Biochemist: The target is a RES domain-containing protein: MLLYRIIFAKYAEAKFAPGESGRWNLDGERVLYTSTSPALAMSETMAHRLGQGFLSAGYSLITFEVSDKLPLEEIHRSQLPDDWRLYSSYTTSQPLGSDWFRRKETLLLRVPSAVVPGDYNVVVNATHPEYDQLREVGREAFPFDQRFIQADQELKESRSQGVKEVKWGSRKK

The starting minibinder is: HFSEELVNAIADYLLQFGDETGDWEEALKLYFQFVMRVAEENDGDLSDETKQLFLDRLQEFMQKYKEQQAQQ

Backbone model:
């Protein structure tokens, strides 16, 4: 099974789990949040980072591999209130994740995504004896792409020169 | 000072890129880079409306990507 995580490109360590609280863990519970696809990992990062204002030189997509033979536990939508995707619903989701974390019966917890309905994340218990089974097998940097910088520049220049249209489809890249 | 016009123009361009090339993974990577660059340039000082617009347009890319994966 492949799992995906985005980190700041400047960091070498992809498995650092300091125990900061999240939707599925209490403060002090060391877990690693991963996604079941690169697309989901990007979506989760966008949703999480848009309000934080960190200056970054870029991001890396980390690919992990873990054996399909390892048991995982699942949290089902039926265990969650209808409004579970709201921030205020952490009081319902955190206890479910904490129970899994404290029992330490499985390395992996499969959870629904609050960001992309119908998709799943996998929470990994960083204190579980099998944590080393989560292996980094790939790392891809996301450098700045000049195409969107150029598009932003052209739109701003068009507006300052009184031109109201920008024909994006006519420009390569 | 960030505008809805810019978000929609970039999103429309990248959706057209995906439609023309069939490369929805690349389209999503480009959208991700754009969004994260804008957030960094504004120190995360974006209105709730702008953040929601980014996330709403994200769902369009995710839908296209997932449709492409399901056709395999």
């Amino acid at each position: 099974m492949l799992l995906y995580r985005i980190i700041f490109a400047k960091y070498a360590e992809a498995k650092f789990a300091p125990g900061e609280s999240g939707r599925w863990n209490l403060d002090g519970e060391r877990v690693l949040y991963t996604s079941t696809s690169p697309a989901l990992a990007m979506s989760e990062t966008m949703a999480h980072r848009l309000g934080q204002g960190f200056l970054s030189a870029g991001y890396s997509l980390i690919t992990f591999e873990v054996s399909d033979k390892l048991p995982l536990e699942e949290i089902h939508r039926s265990q969650l209130p209808d409004d579970w995707r709201l921030y205020s619903s952490y009081t319902t989701s955190q206890p479910l994740g904490s129970d899994w974390f404290r029992r330490k019966e499985t390395l992996l917890l499969r959870v629904p995504s609050a960001v992309v309905p119908g998709d799943y994340n996998v929470v990994v218990n960083a204190t579980h004896p099998e944590y080393d089974q989560l292996r980094e097998v790939g790392r891809e940097a996301f450098p700045f792409d000049q195409r969107f910088i150029q598009a932003d520049q052209e739109l701003k220049e068009s507006r300052s020169q009184g031109v109201k249209e920008v024909k994006w489809g006519s420009r390569k890249k | 000072h960030f505008s809805e016009e810019l978000v929609n123009a970039i999103a429309d361009y990248l959706l057209q890129f995906g439609d023309e090339t069939g490369d929805w993974e690349e389209a999503l990577k480009l959208y991700f880079q754009f969004v994260m660059r804008v957030a960094e340039e504004n120190d995360g000082d974006l209105s709730d409306e702008t953040k929601q617009l980014f996330l709403d347009r994200l769902q369009e890319f995710m839908q296209k990507y997932k449709e492409q994966q399901a056709q395999q």

Structural biologist: Every structure here is computed, and every outcome comes from comparing predicted interfaces rather than from measurement.

Biochemist: The first step puts leucine in place of the binder's Phe32. Is it fair to say this outperforms the starting design?

Structural biologist: No, it is predicted to underperform. Phe32, on helix 2, nestles among the target's Ile6, Met42, Thr45, Met46, Tyr59 and Phe142. The variant has no reliable placement, but leucine probably fills this hydrophobic pocket less completely.

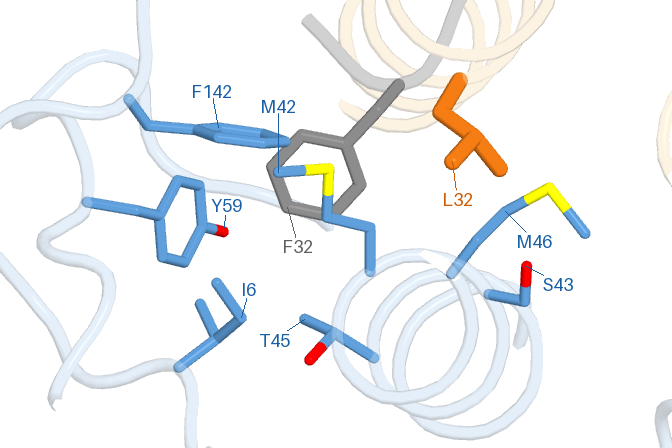
Leucine (orange) in place of binder Phe32 (gray), with target residues including Met42, Met46 and Phe142 in blue. The close-ups each come from a single predicted structure, whose polar contacts are dashed; only those that persist from model to model count as bonds in the text.

Biochemist: Up, down or flat: what does glutamate in place of the binder's Leu58 do?

Structural biologist: Predicted binding goes down. Leu58, on helix 3, rests against the target's Ser43 and Met46. Glutamate's contacts are uncertain, though burying a charge beside methionine is likely costly.

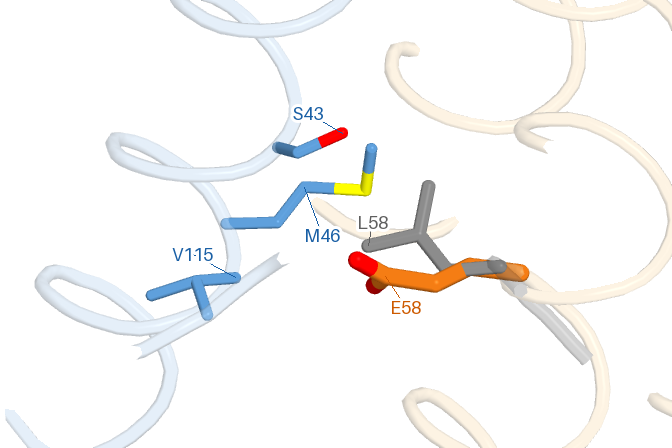
Glutamate in place of binder Leu58, overlaid on the earlier pose near target Ser43 and Met46.

Biochemist: Is binding worse with threonine in place of the binder's Lys51?

Structural biologist: Yes, it is modelled as worse. Lys51, on helix 3, leans on the target's Leu50, presumably through its long hydrocarbon stem. The variant's position is unclear, but threonine has less reach and suits helices less well, and either could matter.

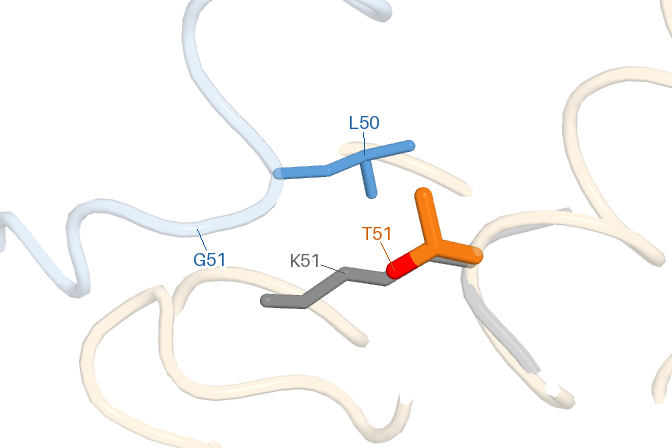
Threonine in place of binder Lys51, overlaid on the earlier pose near target Leu50 and Gly51.

Biochemist: With tyrosine in place of Phe32, can the binder beat the current lead, still the starting design?

Structural biologist: No, it is predicted to fall short, with no dependable pose. Tyrosine keeps the ring but adds a hydroxyl, which may lack room or a hydrogen-bond partner in the pocket around the target's Met42 and Phe142.

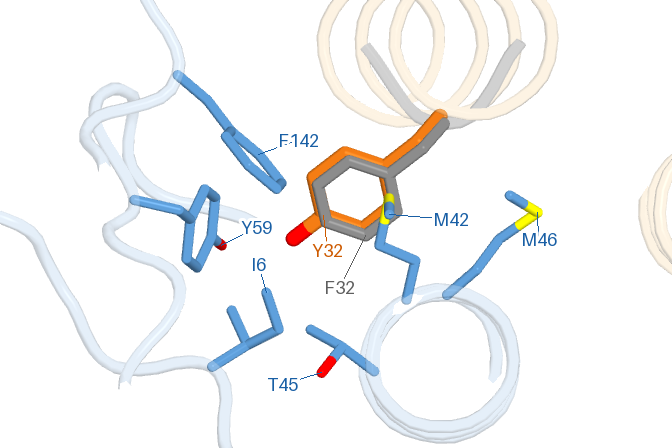
Tyrosine in place of binder Phe32, with target Ile6, Met42, Tyr59 and Phe142.

Biochemist: Does valine in place of the binder's Tyr13 outperform the current lead?

Structural biologist: No, it underperforms in the prediction. Tyr13, on helix 1, has no consistent target contact in this design, and the variant cannot be placed reliably, so contacts don't explain the loss.

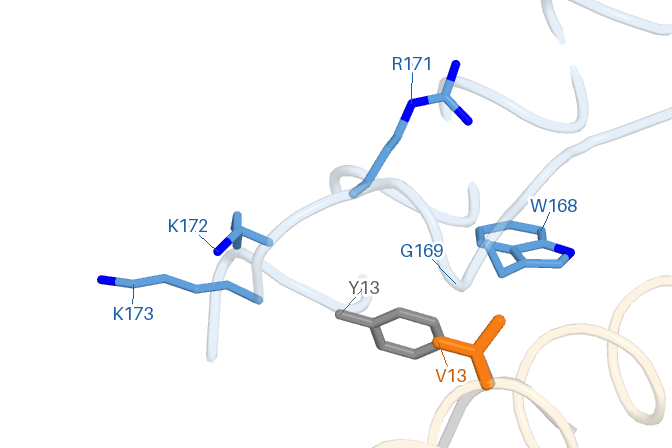
Valine in place of binder Tyr13, overlaid on the earlier pose near target Trp168 and Arg171.

Biochemist: Which way does binding move with glutamate in place of the binder's Phe32?

Structural biologist: Down, as computed. The new arrangement is uncertain, but a carboxylate seems a poor replacement for a ring surrounded by the target's methionines and aromatics. Like leucine and tyrosine, it suggests this pocket prefers a large, wholly nonpolar group.

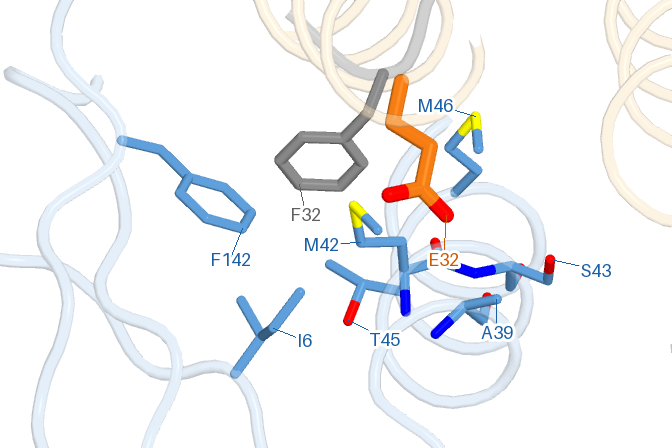
Glutamate in place of binder Phe32, overlaid on the earlier pose near target Met42, Met46 and Phe142.

Biochemist: Is the binder worse with glutamate in place of its Leu6?

Structural biologist: No, predicted binding is comparable, and the current lead stays. Leu6, on helix 1, touches the target's Leu155. Without a trustworthy pose for the variant, I can't say why the charge is tolerated.

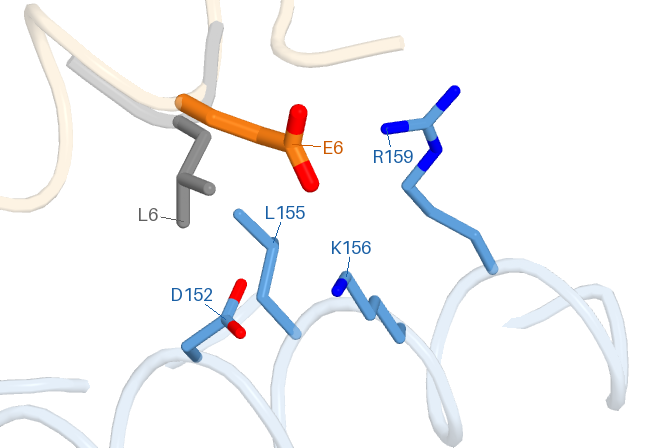
Glutamate in place of binder Leu6, overlaid on the earlier pose near target Asp152, Leu155 and Arg159.

Biochemist: Can a binder with proline in place of Leu28 out-bind the current lead?

Structural biologist: No, it is expected to fall short. Leu28 lies against the target's Ala39 and Met42. Proline's contacts are unresolved, but it lacks the backbone hydrogen a helix relies on and may distort helix 2.

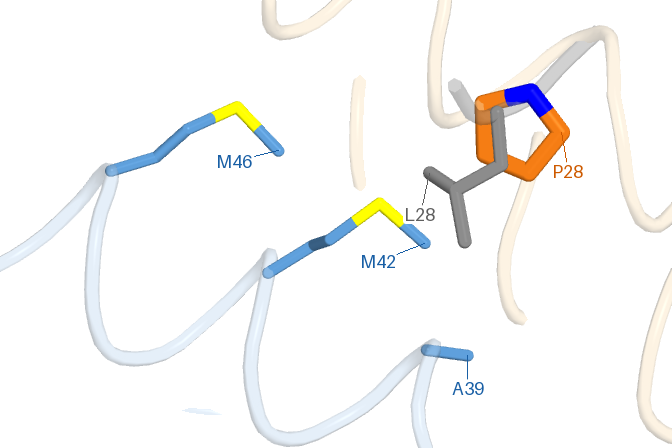
Proline in place of binder Leu28, overlaid on the earlier pose near target Ala39 and Met42.

Biochemist: Would you call phenylalanine in place of the binder's Val35 an improvement?

Structural biologist: No, it is predicted to do worse. Val35, on helix 2, fits against the target's Met46 and Leu50. No clear pose emerges for the variant; the ring may be too bulky for that space.

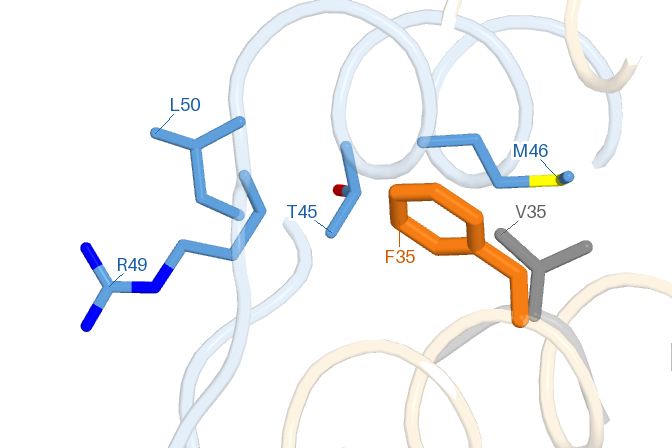
Phenylalanine in place of binder Val35, with target Met46, Arg49 and Leu50.

Biochemist: Phenylalanine in place of the binder's Leu55: up, down or flat?

Structural biologist: Down, by prediction. Leu55, on helix 3, covers the target's Ala47 and Leu50. Where the ring would settle is uncertain, but it may match that surface less well than a smaller, branched chain.

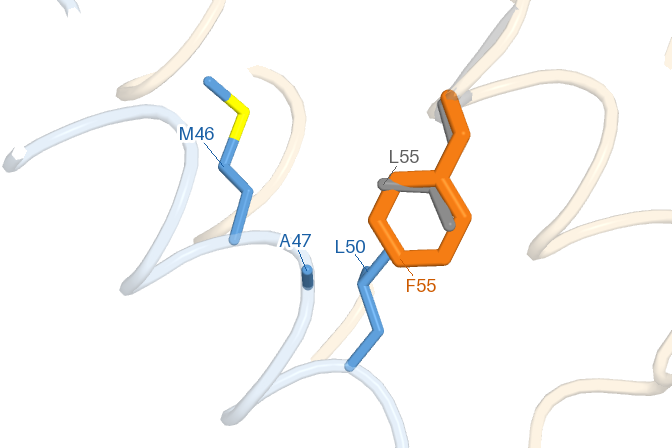
Phenylalanine in place of binder Leu55, overlaid on the earlier pose near target Ala47 and Leu50.

Biochemist: Is valine in place of that same Leu55 worse than the current lead?

Structural biologist: Yes, modelled binding is worse, and the pose is again doubtful. Valine may not reach the target's Ala47 and Leu50. With both larger and smaller hydrophobics losing, leucine's shape seems to matter.

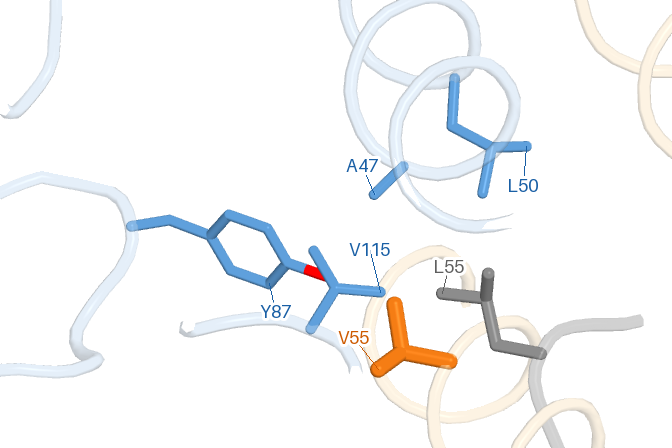
Valine in place of binder Leu55, with target Ala47, Leu50, Tyr87 and Val115.

Biochemist: Can leucine in place of the binder's Glu25 beat the current lead?

Structural biologist: Yes, by a large predicted margin, and it becomes the current lead. Glu25, on helix 2, has no steady partner, whereas leucine sits against the target's Pro38, plausibly extending the hydrophobic interface. Binder Gln33 also gains contact with target Phe142. Binder Glu26 loses its salt bridge to target Arg147, but also its potentially repulsive closeness to target Asp145.

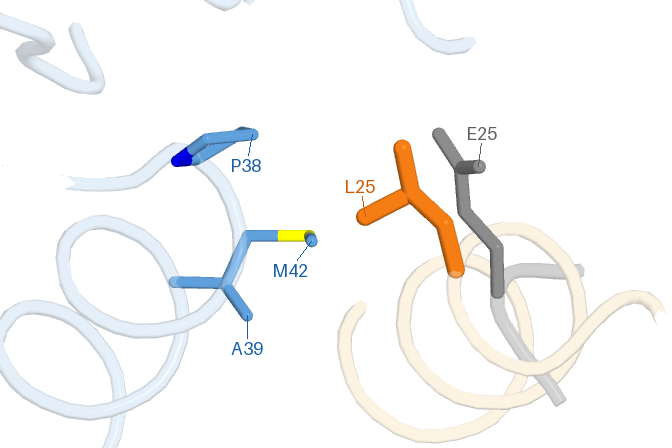
Leucine in place of binder Glu25, with target Pro38, Ala39 and Met42.

Biochemist: Keeping Leu25, does the binder perform better with alanine in place of Tyr13?

Structural biologist: Yes, it is predicted to outperform the current lead, and the substitution is kept. In the Leu25 design, Tyr13 hydrogen-bonds to the target's Arg147 and touches its Trp168 and Arg171. Alanine instead meets target Val166 and Trp168.

Along helix 1, binder Glu5 gains a salt bridge to target Arg159, while binder Ala9 and Ile10 pick up target Leu155 and Ala151, respectively. Binder Glu41 no longer sits near the like-charged target Asp152, though binder Gln33 loses a hydrogen bond to the backbone of target Pro143. A small, helix-favoring residue may let helix 1 settle better. Valine suits helices less, though its result comes from a different background.

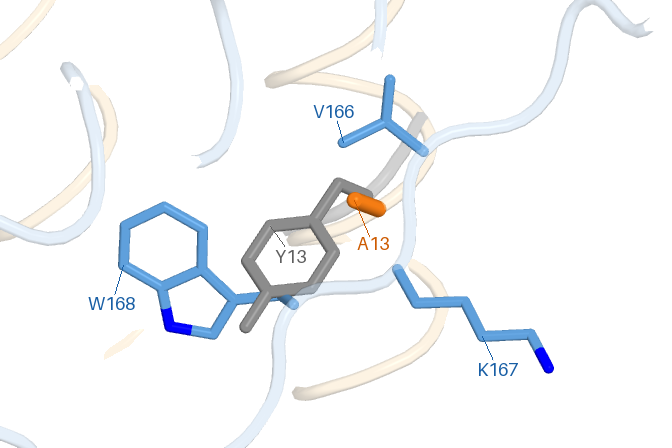
Alanine in place of binder Tyr13, with the old binder overlaid on the new pose near target Val166 and Trp168.

Biochemist: Now add serine in place of the binder's Gln33. Up, down or flat?

Structural biologist: Up in the prediction, making this the current lead. Gln33 rests on the target's Phe142, whereas serine hydrogen-bonds to the backbone of target Pro143. Binder Lys29 and Leu30 also reach that proline, suggesting the shorter side chain lets helix 2 fit the target's loop more closely. Binder Leu6 gains target Ala151, while the binder's Ala9, Leu30 and Lys66 lose packing against the target's Leu155, Asp145 and Asp119, respectively.

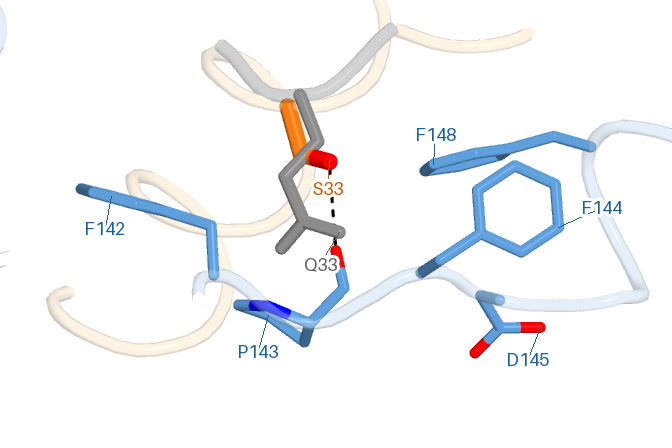
Serine in place of binder Gln33, with target Phe142, Pro143 and Phe144.

Biochemist: On this background, is glutamate in place of the binder's Leu6 worse?

Structural biologist: Yes, it is computed to be worse, so leucine stays. Leu6 now lies along the target's Ala151, Asp152 and Leu155. Glutamate forms a salt bridge with target Arg159, but binder Glu5 loses its own, and the new charge sits near target Asp152. Gains elsewhere, including a bridge from binder Glu26 to target Arg147, apparently don't compensate. Leucine has more packing to lose here, which may explain why the same substitution ties in the starting design.

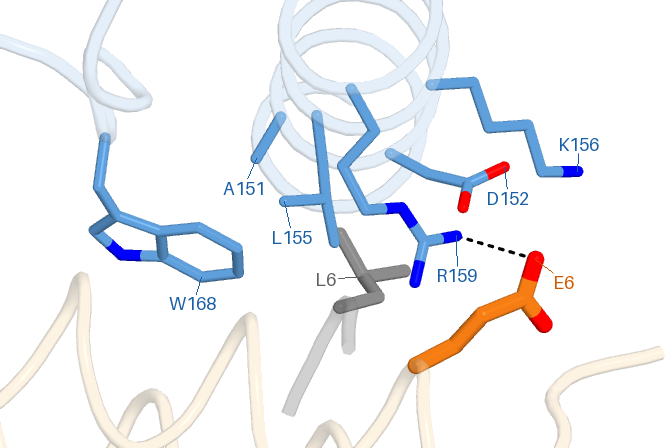
Glutamate in place of binder Leu6, with target Ala151, Asp152, Leu155 and Arg159.

Biochemist: Which design comes out best overall?

Structural biologist: The one with leucine in place of Glu25, alanine in place of Tyr13 and serine in place of Gln33. Its interface is confidently modelled, and its predicted binding is far better than the starting design's.

Its sequence is: HFSEELVNAIADALLQFGDETGDWLEALKLYFSFVMRVAEENDGDLSDETKQLFLDRLQEFMQKYKEQQAQQ

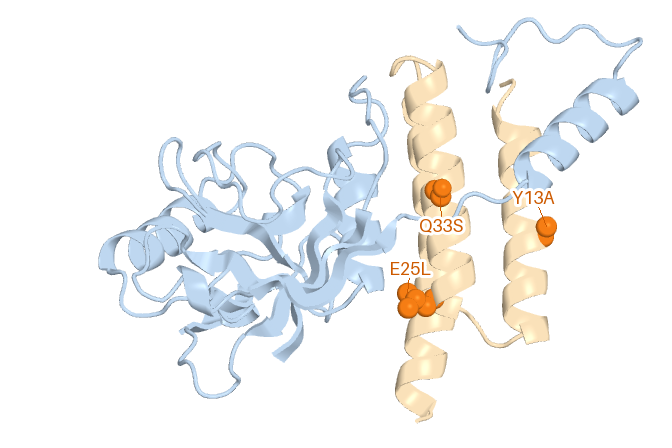
The final complex, with the target pale blue, the binder pale orange and the substituted Ala13, Leu25 and Ser33 side chains as orange spheres.

Biochemist: What does this target want from a binder?

Structural biologist: The predictions favor a closely fitted hydrophobic face on helices 2 and 3. Binder Phe32 fills the pocket by the target's Met42, Met46 and Phe142, supported by the binder's aliphatic Leu28, Val35, Leu55 and Leu58 and its long Lys51. Around that core, they favor leucine at binder position 25 against target Pro38, a small hydrogen-bond donor at 33 for the backbone of target Pro143, and alanine at 13 and leucine at 6 on helix 1.

They disfavor shrinking the binder's Phe32 or making it polar, adding negative charge at 58 or at a well-packed position 6, putting proline at 28, enlarging 35, shortening 51 and resizing 55.